# Fitting a minibinder helix to a PIN domain

A phenylalanine, set among leucines and bordered by polar and charged side chains, marks out a site on a PIN domain-containing protein from Burkholderiaceae. That protein is the target here, and a 65-residue minibinder is modelled with its second helix lying across the site.

Target sequence: MNAKKIFFDTNTLLYLLSSDTKKADWVTKNLQQSNVISVQVLNEFTSASIRKIKISNSELDEFLDLFTSTFNVRSLDIDTFETGLMVSRRYGYHHYDSMIIAAALQAGCEKLYSEDMQHRQVIDKRLQIVNPFL

Starting binder: HKATKAEKKKLRREIESAKRMEKRELREVRRRAAEEGDPNAEATAKRVYITYRLQIRRRKLVLRQ

Predicted complex (target, then binder):
């Protein structure tokens, strides 16, 4: 049985830190299937949570423990970077968004959840960007 | 932007409800394991724990702001 893989964009995870309870609860309910993130997502979550909400070390550690226990966390390598350049040039996304897409492609994800990329765009005939709040 | 008094009261109730639900669901996981010998009981309990800890932790974070 093949489980579909879904990649979570950083901003989708950041709803867990927001007062938007409906979106945050949606994220909580949908985290535990065969879902993927990259080290870039962890880095961006950490930076945003420290900078924007002054998360404490123990609070951050608890979220990171939950994320690494829940997600398949992918490393980034030179092939990811080169794929990201191709995505940026072919599809016109900004560099760091293109790196997110590249990691999702390399992980074999069928979907990438993101509110701020183009809903329903298909990348390389195999990865669909989905805004889960539409 | 900060939560109102009413929103904070709701968050506190939701935290307590999540704690009760976590305890209830973990008890059910353990009961089924004892009755059916589920070899996956520990993994199931971890998934229940993660679900409710996310709900609890995020609400506590919003509440303190």
């Amino acid at each position: 049985m093949n489980a579909k893989k879904i990649f979570f964009d950083t901003n989708t995870l950041l709803y867990l830190l927001s007062s938007d309870t409906k979106k945050a609860d949606w994220v909580t309910k949908n985290l535990q299937q065969s879902n993927v993130i990259s080290v870039q997502v962890l880095n961006e979550f950490t930076s945003a949570s420290i900078r924007k909400i002054k998360i404490s070390n123990s609070e951050l550690d608890e979220f990171l423990d939950l994320f690494t226990s829940t997600f398949n966390v992918r490393s980034l390598d030179i092939d990811t970077f080169e794929t990201g350049l191709m995505v940026s040039r072919r599809y016109g996304y900004h560099h760091y968004d293109s790196m997110i897409i590249a990691a999702a492609l390399q992980a074999g994800c069928e979907k990438l959840y993101s509110e701020d990329m183009q809903h329903r765009q298909v990348i390389d005939k195999r990865l669909q960007i989905v805004n889960p709040f539409l | 932007h900060k939560a109102t008094k009413a929103e904070k009261k709701k968050l506190r109730r939701e935290i307590e409800s999540a704690k009760r639900m976590e305890k209830r669901e973990l008890r059910e996981v353990r009961r089924r394991a004892a009755e059916e010998g589920d070899p996956n009981a520990e993994a199931t309990a971890k998934r229940v724990y993660i679900t409710y800890r996310l709900q609890i932790r995020r609400r506590k974070l919003v509440l303190r702001q």

The structures are computer-generated, and every effect on binding is predicted from them rather than measured. Each trial mutates the current lead, the best binder so far, and is compared with it.

## The helix face over target F63, L66 and the serine loop

Is the R57L variant a stronger binder? No, it is predicted to bind about as well. Binder R57 lies against target E62 and F63 and forms a salt bridge with the glutamate. Leucine touches both but cannot make the bridge, and another, from binder R59 to target D25, also disappears. Packing may matter more than charge at this position. The starting design remains the current lead.

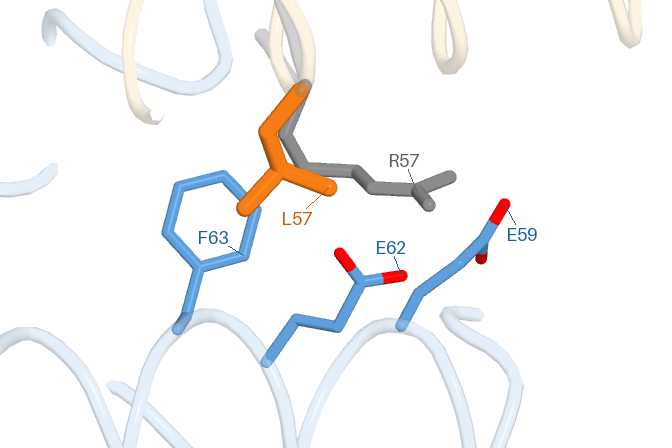
R57L beside target E59, E62 and F63, with the old side chain in gray, the new one in orange and target residues in blue. The close-ups each come from a single predicted structure, whose polar contacts are dashed; the text follows the consensus of the predictions, so the two can differ.

How does R53M alter the way the binder recognises the target? Predicted recognition worsens. Binder R53 rests on target L66, which might seem a good partner for methionine, yet the variant cannot be placed reliably. The contacts do not explain the loss, and the arginine stays.

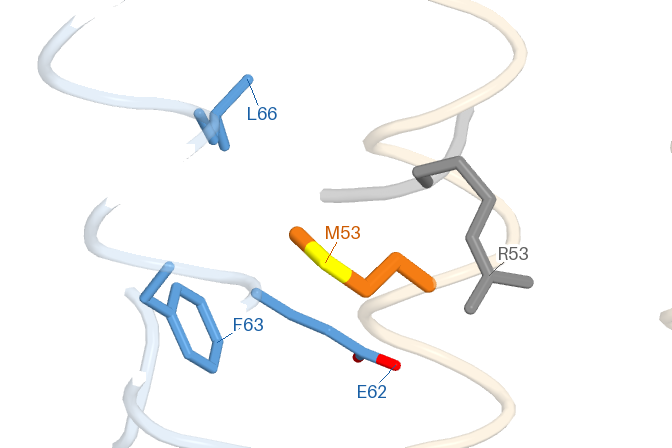
R53M with target E62, F63 and L66.

Would V62T tighten or loosen the grip on the target? Loosen it, the prediction says. Binder V62 sits against S19 in a target loop, while the threonine variant has no dependable placement. Threonine has nearly valine's shape, with a hydroxyl replacing a methyl, so added polarity is a plausible cause. Valine stays.

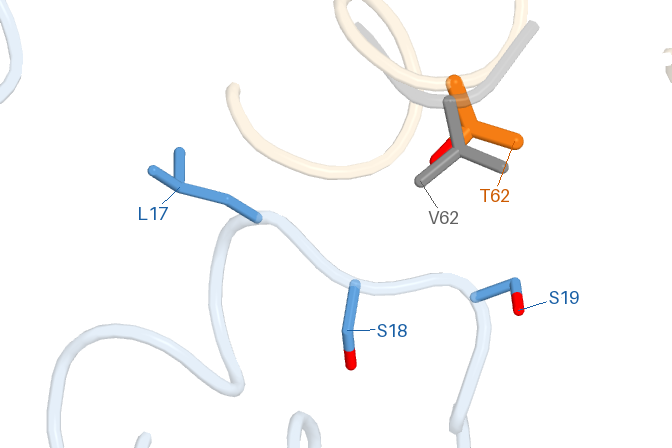
V62T near target L17, S18 and S19.

What's the verdict on I50A? Favourable: computed binding improves. Binder I50 presses on target Q32 and L66, whereas alanine only grazes target L31, L66 and T70. Binder L54 loses touch with target L31, but binder T51 now packs against target T28 and binder Q55 hydrogen-bonds to it. The smaller side chain may let the helix settle better. I50A joins the current lead.

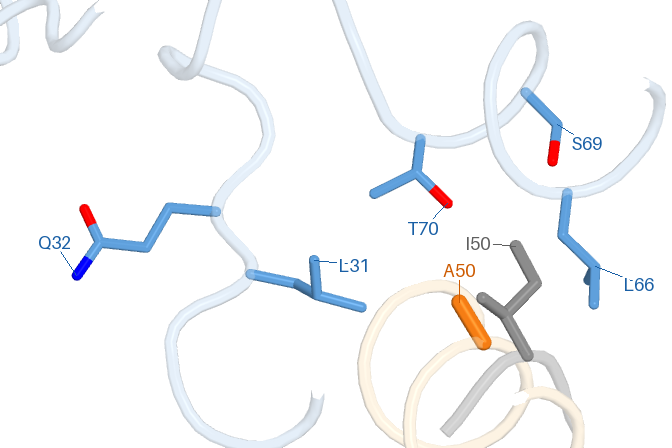
I50A among target L31, Q32, L66, S69 and T70.

## The target's exposed backbone

Is the R58K variant a stronger binder? No, it is predicted to be far weaker. Binder R58 hydrogen-bonds to the backbone of target L16 and S18 and lies against target L16 and A24. With lysine, no trustworthy complex emerges. The charge is unchanged, so the likelier problem is that lysine's amine cannot reproduce the hydrogen-bond geometry of arginine's flat head. The mutation is dropped.

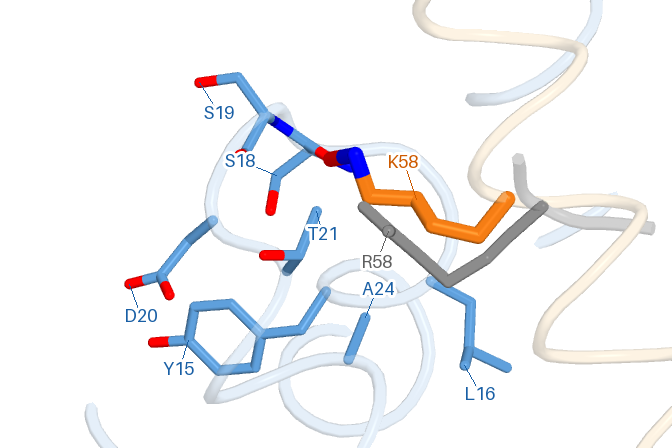
R58K with target L16, S18, A24 and their neighbours.

How does V62N+R64Y alter recognition? It worsens sharply in the model. In the current lead, binder V62 only brushes target S18, while binder R64 hydrogen-bonds to the backbone of target I53 and K54 and forms a salt bridge with target E59. The variant's placement is uncertain. Tyrosine cannot replace that charge pair, but either mutation could be responsible, and neither is kept.

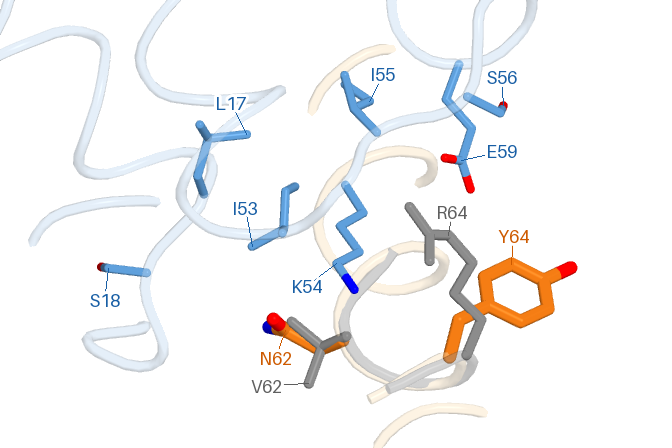
V62N+R64Y laid onto the earlier design's pose, near target S18, I53, K54 and E59.

## Along the hydrophobic patch

Would A50W tighten or loosen the grip? It is expected to loosen it. Binder A50 makes only glancing contact with target L31, L66 and T70, and tryptophan leaves the binder without a convincing fit. Alanine now outperforms both isoleucine and tryptophan, suggesting there is little room here, and it stays.

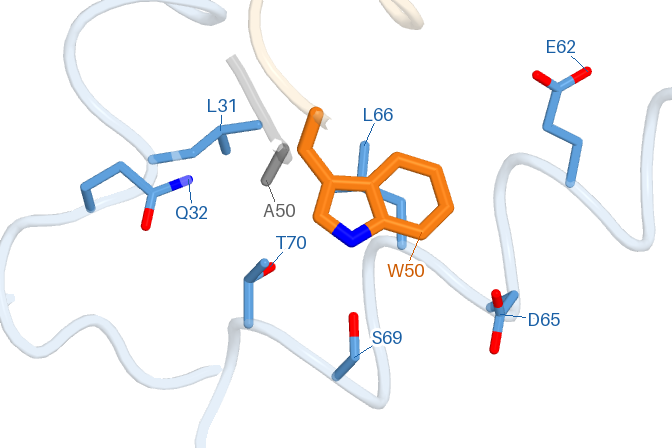
A50W facing target L31, Q32, L66 and T70.

What's the verdict on R57I+L61P? Strongly unfavourable, with much weaker predicted binding. Binder L61 nestles against target L17, I53 and F63, and binder R57 pairs with target E62. The variant yields no reliable arrangement. Proline would remove much of the leucine's packing and tends to disrupt helices, making it the likelier culprit, though it is not tested alone. Both mutations are discarded.

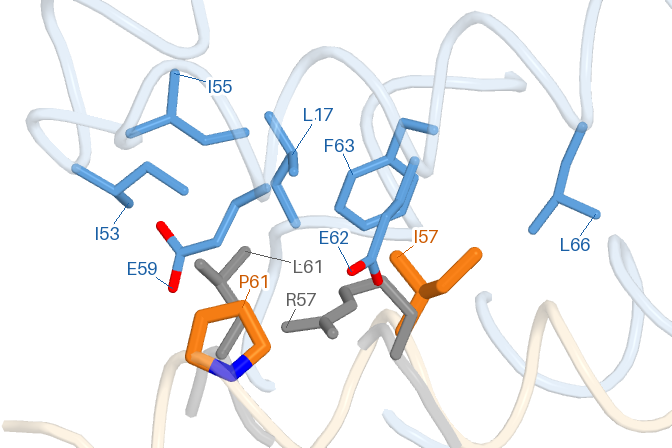
R57I+L61P laid onto the earlier design's pose, with target L17, I53, E62 and F63.

Is the R53Q+V62I variant a stronger binder? Yes, stronger by prediction. Glutamine rests on target L66 as arginine did, and isoleucine, like valine, just skims target S18. The gains appear elsewhere: binder R57 reaches target L66, and binder L61 reaches target E59. A small shift in the helix may be responsible, but neither mutation can be credited alone. Both enter the current lead.

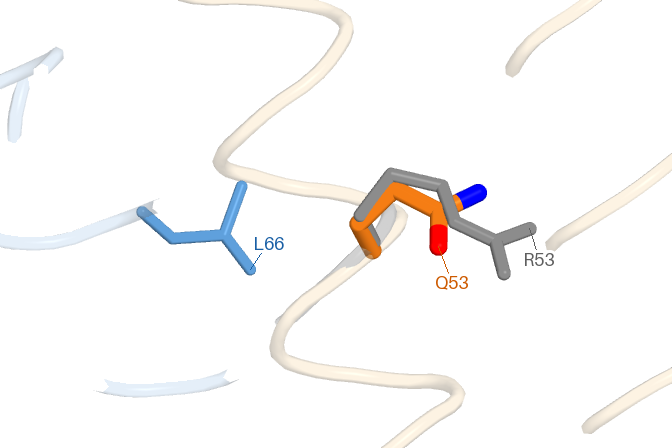
R53Q beside target L66.

What does Y49S do to recognition? Modelled recognition worsens. Binder Y49 leans on target L66, whereas serine makes no consistent contact with the target. It is probably too short to cover the leucine as an aromatic ring can. Tyrosine stays.

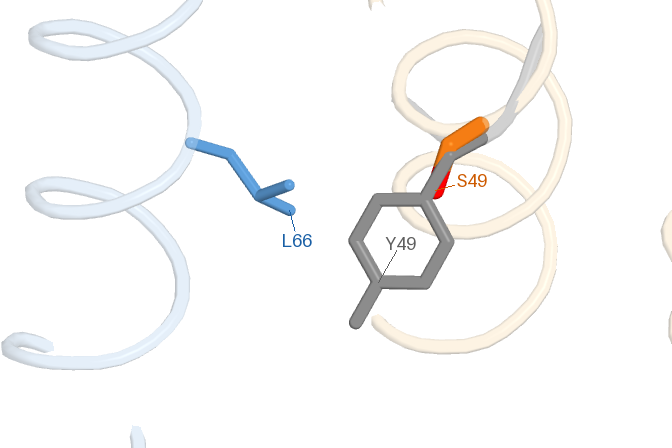
Y49S beside target L66.

Would L54E+R57E tighten or loosen the grip? Loosen it greatly, according to the model. Binder L54 sits among target L16, T28, F63 and L66. Binder R57 lies across target E62, F63 and L66, here hydrogen-bonding to the glutamate's backbone. The variant finds no clear position. Burying a charge among hydrophobic residues could hurt, as could placing an acid beside target E62, and the trial cannot separate these effects. Neither mutation survives.

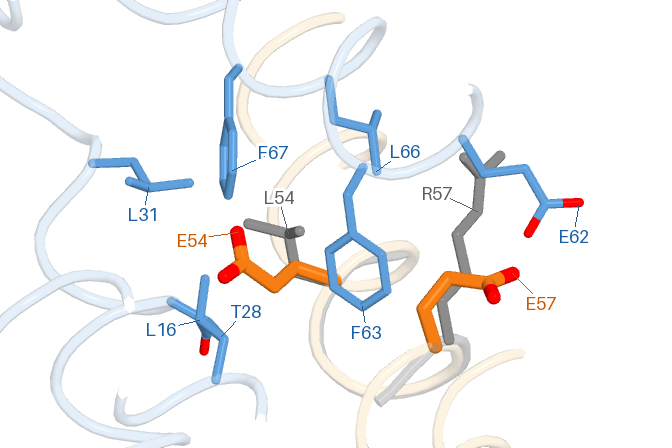
L54E+R57E laid onto the earlier design's pose, with target L16, T28, E62, F63 and L66.

What's the verdict on L54H? Unfavourable, with far weaker computed binding. The leucine's fit against target L16, T28, F63 and L66 gives way to a complex that cannot be modelled with confidence. This time binder position 54 changes alone, and the result suggests that its largely nonpolar surroundings reject a polar ring. Leucine stays.

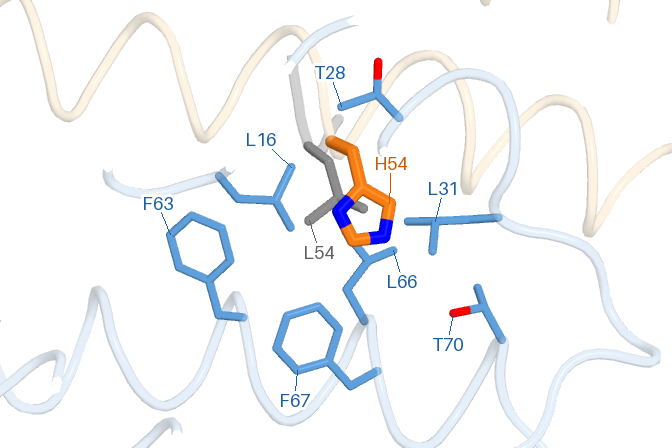
L54H surrounded by target L16, T28, L31, F63 and L66.

## The rim of the site

Is the R47I variant a stronger binder? Yes, it is predicted to be stronger. Binder R47 lies against target L31 and Q32. Isoleucine keeps both partners and adds target Q33, while binder R58 gains a hydrogen bond to target T21. A compact, branched side chain may fit this loop better than a long, flexible one. R47I is carried forward.

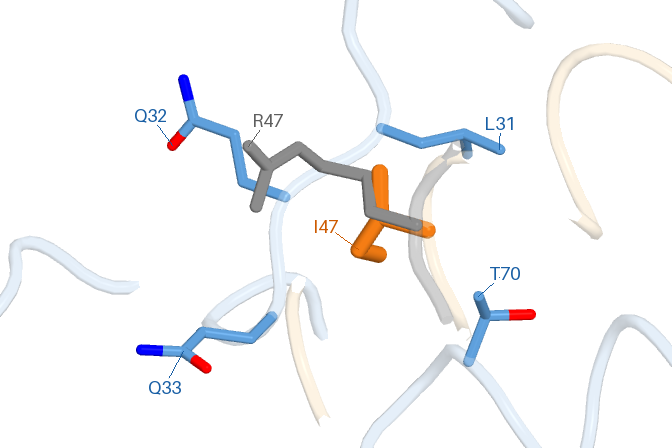
R47I next to target L31, Q32, Q33 and T70.

How does R58N alter the way the binder recognises the target? Predicted recognition improves. Asparagine keeps the hydrogen bonds to the backbone of target L16 and S18 and still touches the leucine, though it gives up arginine's contacts with target T21 and A24. Meanwhile binder Q55, R59 and L61 gain packing against target D25, T21 and L17, respectively.

Asparagine and arginine both end in flat hydrogen-bond donor groups, which lysine lacks. Supplying such a group on a shorter side chain may draw the helix closer. R58N joins the current lead.

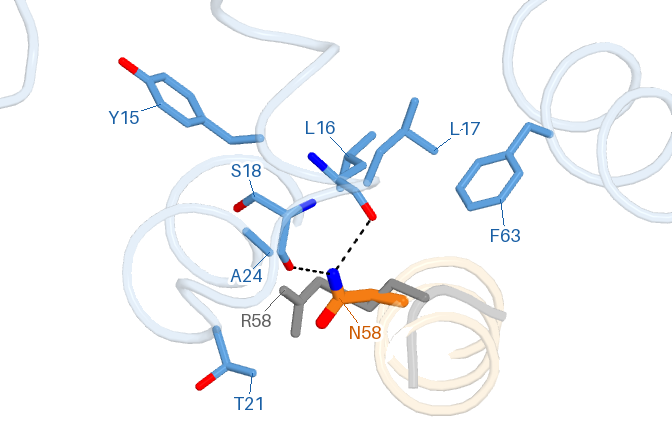
R58N with target L16, L17, S18, T21 and A24.

## The target's glutamates

Would R64T tighten or loosen the grip? It is expected to loosen it severely. Binder R64 hydrogen-bonds to the backbone of target I53 and lies along target E59, forming a salt bridge. With threonine, the binder has no well-defined placement. A short, neutral side chain probably cannot do either job, so arginine stays.

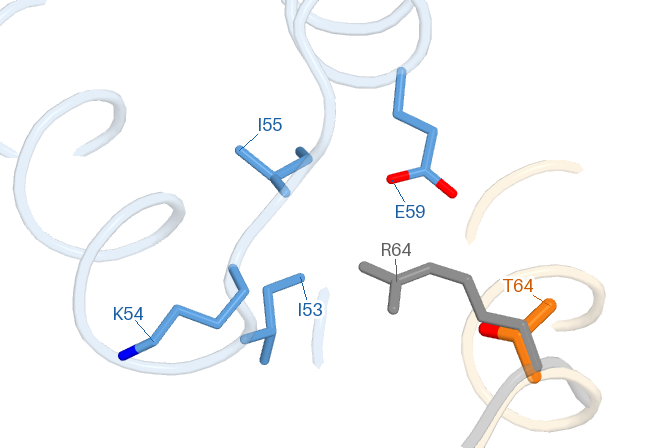
R64T laid onto the earlier design's pose, near target I53, K54, I55 and E59.

What's the verdict on R57K? Neutral: predicted binding is about the same. Lysine preserves the salt bridge to target E62 and the packing against target E62 and F63. It also touches target L66, while binder L61 loses contact with target E59. As with leucine earlier, the position seems tolerant as long as its packing survives. The current lead keeps R57.

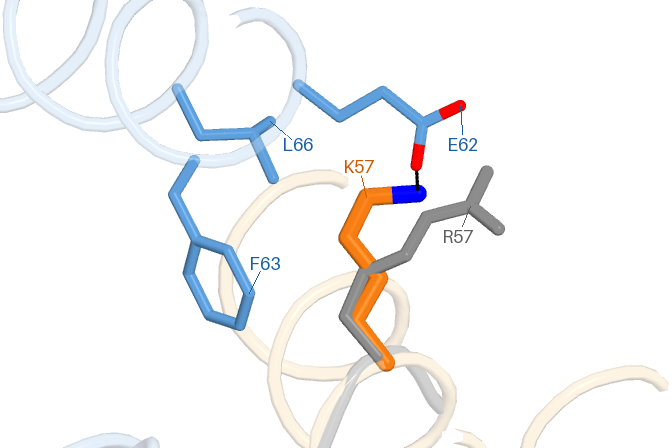
R57K against target E62, F63 and L66.

## The whole interface

The best design carries R47I+I50A+R53Q+R58N+V62I. It is predicted to bind far better than the start, and its interface is modelled with confidence.

Final binder: HKATKAEKKKLRREIESAKRMEKRELREVRRRAAEEGDPNAEATAKIVYATYQLQIRNRKLILRQ

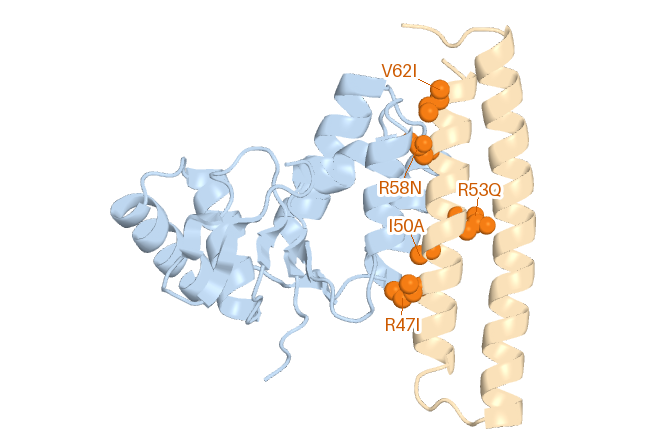
The final complex, with the target in pale blue, the binder in pale orange and side chains that differ from the start as orange spheres.

The predictions favour a helix with a hydrophobic middle and well-placed polar anchors. Binder L54 and L61 cover the patch around target F63, and binder Y49 covers target L66. Binder position 58 needs a hydrogen-bond donor suited to the backbone of target L16 and S18, with asparagine ahead of arginine and lysine far behind. Binder position 64 favours arginine, which reaches both target E59 and the backbone of target I53.

Around those anchors on the binder, the predictions favour isoleucine at 47 and a small alanine at 50. Glutamine at 53 and isoleucine at 62 are supported only as a pair, while position 57 accepts arginine, lysine or leucine about equally. The changes to avoid are bulk at 50, a polar side chain at 54 or 62, methionine at 53, a short replacement at 49 or 64, and probably proline within the binding helix.